Side-chain changes in a minibinder against an orphan protein

The starting design was a helical minibinder of 92 residues, modelled with its first, third and fifth helices making most of the contact with the target, an orphan protein. All structures and outcomes here come from computation, so they are plausible forecasts that no experiment has checked.

Target sequence, possibly one domain of the protein: MKKTFALTHPKKAVPRIVESVKSEVKKYIKRERNKQLPSGVDFWDFDCKFGHTEQEAKVIHLKEINKCIDEAEKLELTSFYLEILVKDGIRTKKPLDGLFEDE

Starting binder: SREQRRFVRILRKGFRRLERSRNKEEFKRIFKEMMRELRRAFPGAASYLQFLEGIVDIDFIYKNSPPGAKEKAIQRILDDLSDVYTLMFLNQ

This is the structural model for those sequences.
């Protein structure tokens, strides 16, 4: 997904537009995470960028998307750019991998 | 740290309950309860935890992975919550 989202609408209040944008983003991520995994890929991950325009977009973490949308509303921007690109995820050892070990 | 131990304690309790769940609906209820407990304990991560809860597709996993669906859902949730743990406690 590479998209400029409008925050203005002739008939919708800005909070409703924000809610709709967040829902669209969540649905996109959920759908992409469910796609079939090719050999050598353990899960679908994402590279994200956010900016007032595409040219000003900076890398953000997936966790920051909703915060960035809220900031765009708070700053009264008329639009913003959001980029969410799927990338291959490779499972590595994680800090909580021993969680289920019995004593 | 004390906060790290609290995070792990909530997860141990929640994942034991998830493992013992008998069906998809019980699994989903326990997952929501564990995520709510995490949000209450760690308000600074609450919005990200709520976002993660919305993108974990338990219905899809159970539909498309009949043998081992519960184990797959547990692993997906554990991976996501391990990333939260890293962001909260290890990248500071």

On binder helix 1, Leu11, Arg12 and Phe15 gathered around the target's loop residues Leu99 and Phe100. On helix 3, Tyr48, Phe51 and Ile55 lay against a helical target surface that included Ile29, Arg33, Leu62 and Lys63. Helix 5 contributed Asp79, Asp80 and Asp83, which formed salt bridges with the target's Arg91, Arg33 and Lys94, respectively. This design began as the current lead, the best design so far, on which each mutant was built and against which it was judged.

The first mutant, D80H, was computed to be strongly unfavorable. Asp80 on helix 5 had paired with the target's Arg33, and with histidine there the binder could not be placed reliably. Histidine is bulkier and mostly neutral, so losing the charge pair was a plausible cause, although no trustworthy new contacts were available to examine.

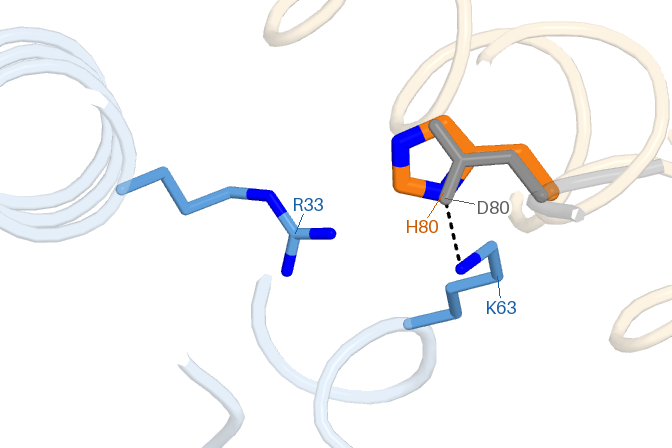
D80H near target Arg33 and Lys63, with the old side chain in gray, the new one in orange and target residues in blue. Here and below, any dashes link polar atoms that lie close in one sampled model; the text follows the consensus of the predictions, so the two can differ.

Combining R12K with D83E made essentially no computed difference. Arg12 had rested on the target's Leu99 and hydrogen bonded to its backbone, whereas lysine only grazed Leu99 and Glu101. Glu83 exchanged the salt bridge to target Lys94 for a hydrogen bond to His61. Both changes preserved charge, which may explain the tolerance, and neither was kept.

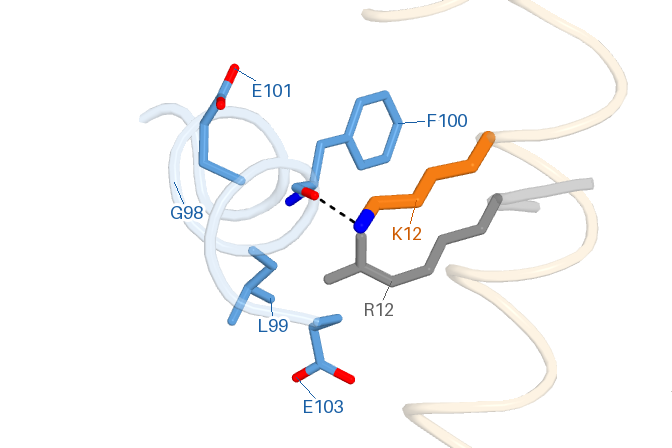
R12K beside target Gly98, Leu99, Phe100, Glu101 and Glu103.

The pair F7L and R12E came out as unfavorable. On helix 1, Phe7 had brushed the target's Leu96, while leucine made no lasting contact. Glu12 still lay against Leu99 but lost the backbone hydrogen bond, which a carboxylate cannot donate. That loss alone seemed insufficient, since Lys12 had lacked the bond too. Charge reversal or the change at position 7 may have contributed.

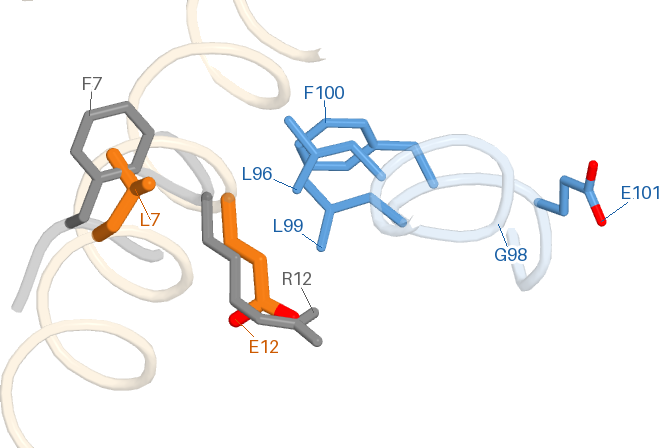
R12E and F7L with target Leu96 and the stretch from Gly98 to Glu101.

F7G together with Y48F was computed to be highly unfavorable. Gly7 had no stable target contact, and Phe48 leaned on target Lys63 as tyrosine had. Farther away, binder Asp83 lost its bridge to Lys94 and binder Leu90 left Pro95. Glycine may have destabilized helix 1, but its effect could not be separated from removal of the tyrosine hydroxyl.

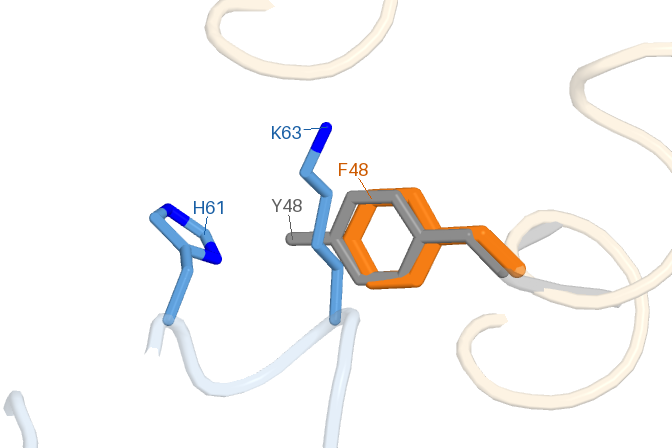
Y48F next to target His61 and Lys63.

For T86N, the prediction was neutral. Both threonine and asparagine at this helix 5 position only skimmed the target's Pro95. Binder Gln75 gained contact with target Arg91, while Ser82 and Asp83 lost theirs with target Lys94, suggesting that the Lys94 salt bridge was dispensable in this setting. The current lead stayed the same.

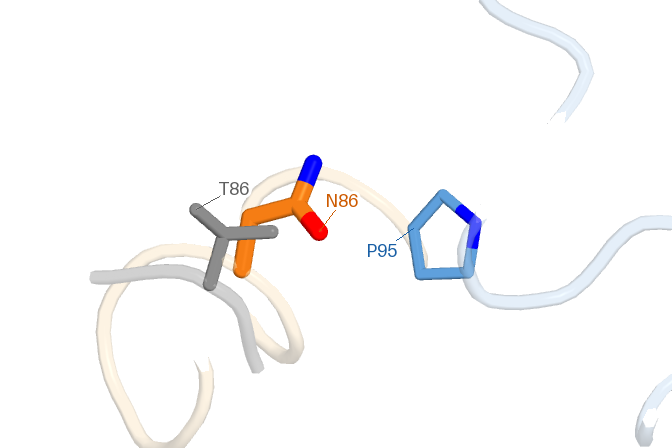
T86N alongside target Pro95.

The single change L11Y was computed to be unfavorable. Leucine had sat against the target's Leu99, whereas the larger tyrosine met Leu96 and Phe100. Some contacts appeared elsewhere, but binder Arg12 lost its backbone hydrogen bond, Phe15 left target Phe100 and Phe51 left target Ile29. The ring probably disturbed a fit that suited the smaller leucine.

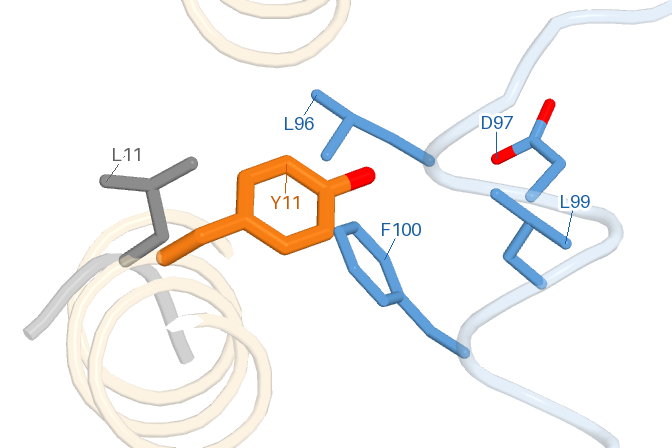
L11Y among target Leu96, Asp97, Leu99 and Phe100.

E19K with Y48L gave a favorable prediction. Glu19 on helix 1 had lacked a steady partner, but lysine lay against target Phe100 and formed a salt bridge with Glu103, using both its hydrocarbon stem and its charged tip. Leu48 kept the contact with target Lys63 and added Glu64, while neighboring binder Ser47 gained contact with Lys67 and a hydrogen bond to Asp70. Either change could have supplied the benefit, and both entered the current lead.

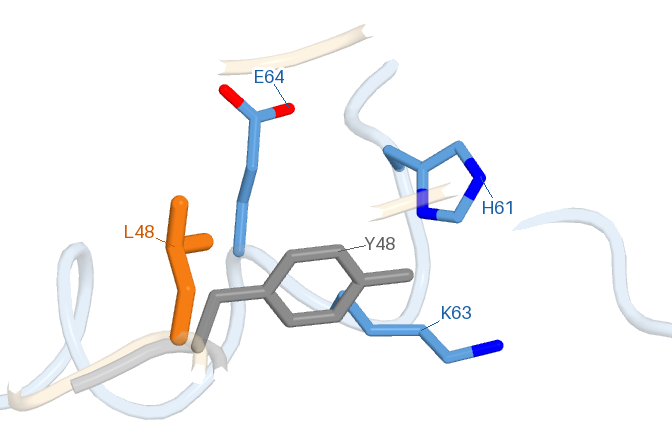
Y48L with target His61, Lys63 and Glu64.

The mutant carrying L48M and F60E was computed to be about level with the current lead. Met48 held on to target Lys63 but not Glu64, and Glu60 on helix 4 rested on Asn34 as phenylalanine had. Position 60 therefore appeared not to need an aromatic ring. Neither change was carried forward.

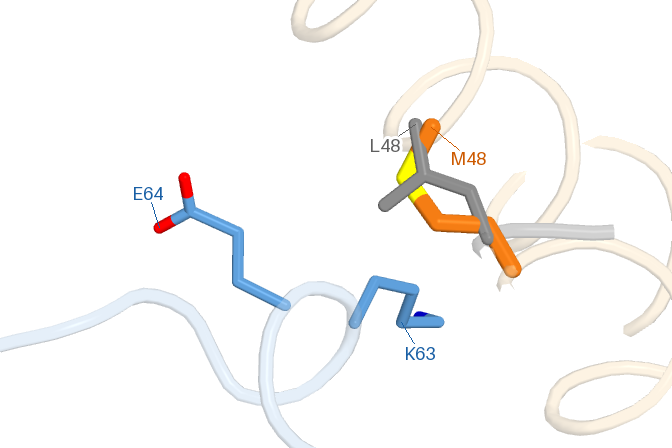
L48M beside target Lys63 and Glu64.

On its own, F51L was computed to be strongly favorable. Phe51 on helix 3 had touched the target's Ile29, Leu62, Lys63, Ile65 and Asn66, and leucine retained only Lys63 and Asn66. Binder Leu48 also lost contact with Lys63, but Gln50 gained hydrogen bonds to target Lys22 and Asn66. The smaller side chain may have let the helix settle where those bonds could form, a reminder that a change must be judged by its neighbors' contacts too. This mutant became the current lead.

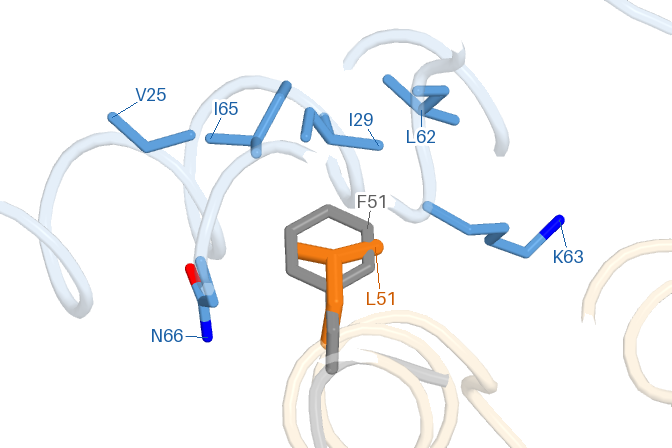
F51L among target Val25, Ile29, Leu62, Lys63, Ile65 and Asn66.

S47D plus D80E drew a strongly unfavorable prediction. Ser47 had hydrogen bonded to the target's Asp70, whereas aspartate put a negative charge beside it. The hydrogen bonds from binder Gln50 also disappeared. Glu80 kept the salt bridges that Asp80 now made with target Arg33 and Lys63. Repulsion at position 47 was thus the more visible explanation, though the longer acid at position 80 may also have cost something.

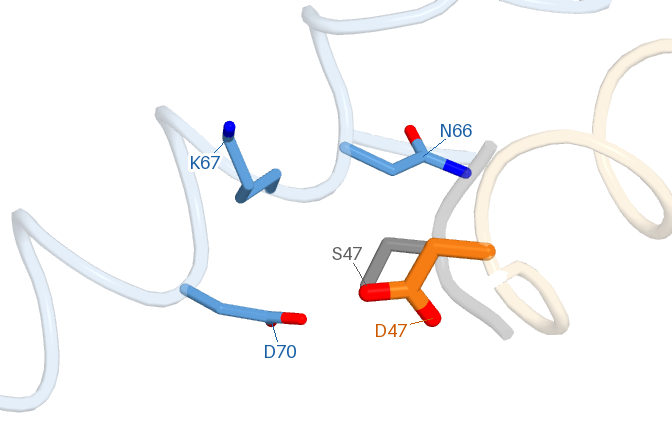
S47D near target Asn66, Lys67 and Asp70.

R76Y and D83Y were together computed to be very unfavorable. On helix 5, Arg76 had stood near the like-charged target Arg33, while Asp83 had touched His61 and bridged to Lys63 and Lys94. The mutant yielded no dependable binding arrangement. Any relief of repulsion may have been outweighed by replacing a small acid with a large neutral ring.

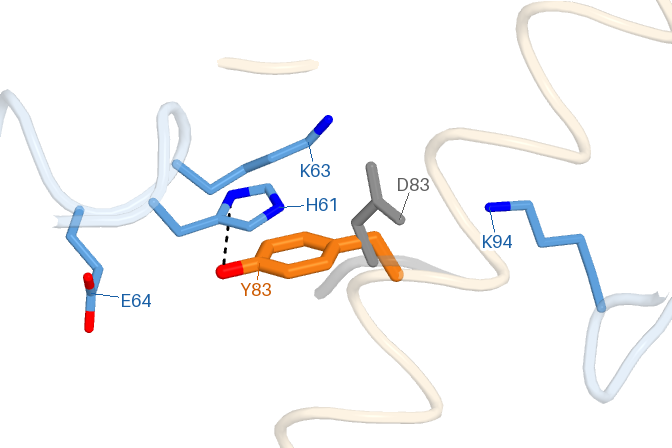
D83Y with target His61, Lys63, Glu64 and Lys94.

Pairing I55D with V56W was heavily unfavorable in the calculation. Ile55 had nestled against the target's Ile29, Arg33 and Lys63, but aspartate found no steady partner despite those positive charges. In the adjoining binder loop, Val56 had grazed Arg33, while tryptophan lay on Lys30. Binder Leu11, Ser47 and Leu51 also lost contacts. Lost hydrophobic packing at position 55 was a likely cause, although the tryptophan could have contributed.

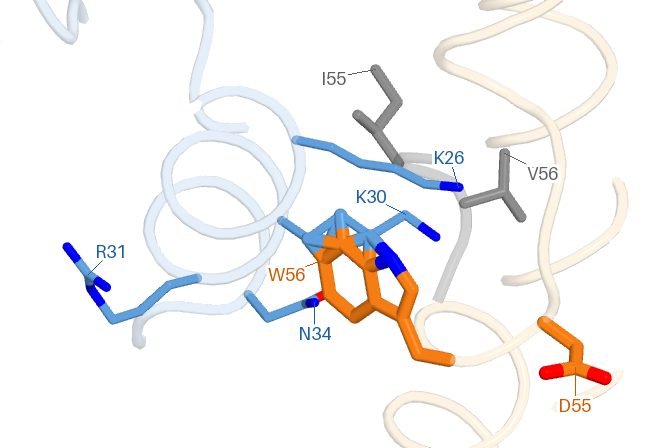
I55D and V56W, with the old binder laid onto the new pose, near target Lys26, Lys30, Arg31 and Asn34.

V8R with L90F left the computed result about unchanged. Val8 on helix 1 had scarcely reached target Leu96 and Leu99, whereas arginine lay along Leu99 and formed a salt bridge with Glu103. On helix 5, Phe90 lost leucine's contact with target Pro95. The gain and loss may have cancelled, or both may have mattered little, and the changes were not kept.

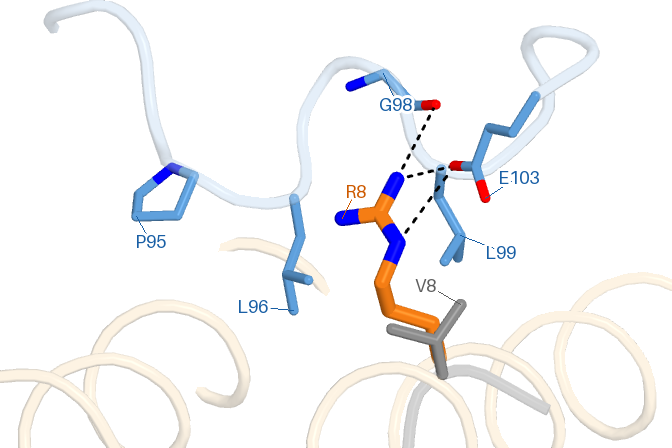
V8R beside target Pro95, Leu96, Gly98, Leu99 and Glu103.

The combination of L51V and D83Y was computed to be highly unfavorable. Leu51 had lain against the target's Lys63 and Asn66, and Asp83 had paired with target Lys63 and Lys94, but the mutant's placement was too uncertain for new contacts to be read. Both mutants containing Tyr83 had behaved this way, which cast suspicion on the tyrosine. It was not tested alone, however, and valine, being shorter than leucine and less suited to a helix, may have added to the cost.

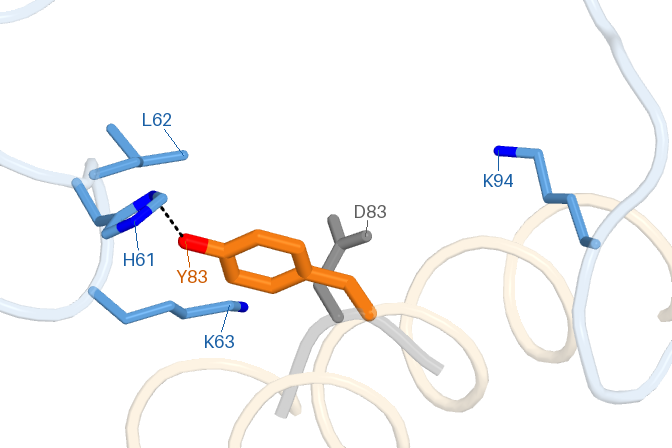
D83Y among target His61, Leu62, Lys63 and Lys94.

F7M was computed to be neutral. Phenylalanine had made only glancing contact with target Leu96, and methionine made none that persisted. The ring at position 7 thus seemed to add little to the interface, and the current lead was retained.

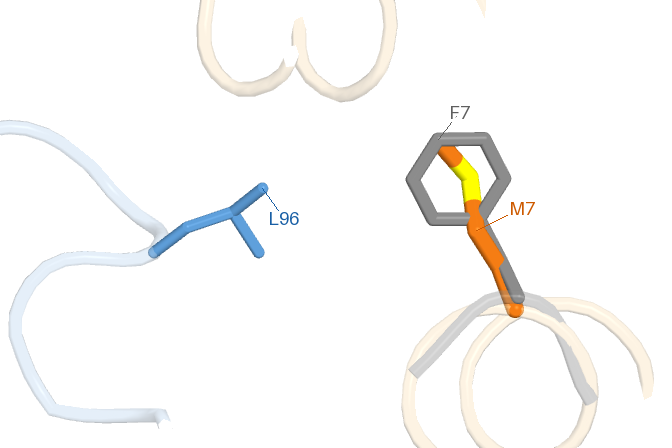
F7M near target Leu96.

With D80N, the calculation was strongly unfavorable. Asp80 had formed salt bridges with the target's Arg33 and Lys63, and the asparagine mutant had no reliable position on the target. Asparagine has nearly the size and shape of aspartate but carries no charge. Together with the histidine result, this suggested that the negative charge was what mattered here.

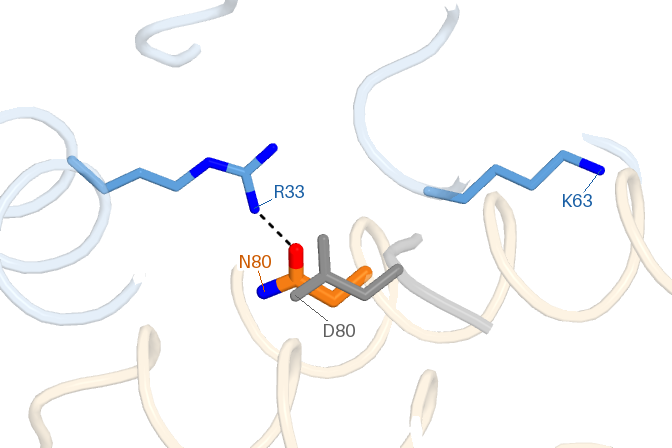
D80N beside target Arg33 and Lys63.

The best design overall was the lead established by F51L, which also carried E19K and Y48L. It was computed to be far more favorable than the starting design, and its interface was predicted with confidence.

Final binder: SREQRRFVRILRKGFRRLKRSRNKEEFKRIFKEMMRELRRAFPGAASLLQLLEGIVDIDFIYKNSPPGAKEKAIQRILDDLSDVYTLMFLNQ

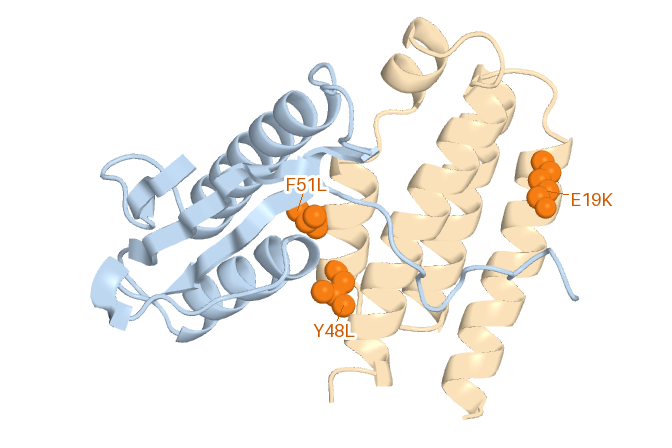
The whole final complex, with the target in pale blue, the binder in pale orange and the side chains changed by E19K, Y48L and F51L as orange spheres.

Taken together, the predictions favored a binder that met the target's basic residues with acids on helix 5. The clearest case was Asp80, facing target Arg33 and Lys63, where histidine and asparagine were each very costly. Position 83 accepted aspartate or, in one paired change, glutamate. On helix 1, the predictions favored leucine over tyrosine at position 11, with Phe15 and Lys19 covering target Phe100, although the benefit of Lys19 was never separated from that of Leu48. Position 12 tolerated either arginine or lysine, and positions 60 and 86 appeared less demanding.

On helix 3, the predictions favored aliphatic side chains of moderate size: above all leucine in place of phenylalanine at position 51, along with leucine or methionine at 48 and isoleucine at 55. Beside them, the neutral polar Ser47 and Gln50 supplied hydrogen bonds to the target. The firmest things to avoid were an uncharged residue at position 80 and a bulky ring at 11 or 51. With less certainty, because each came with a second change, the predictions also argued against tyrosine at 83, glycine at 7, and acids at 12, 47 and 55.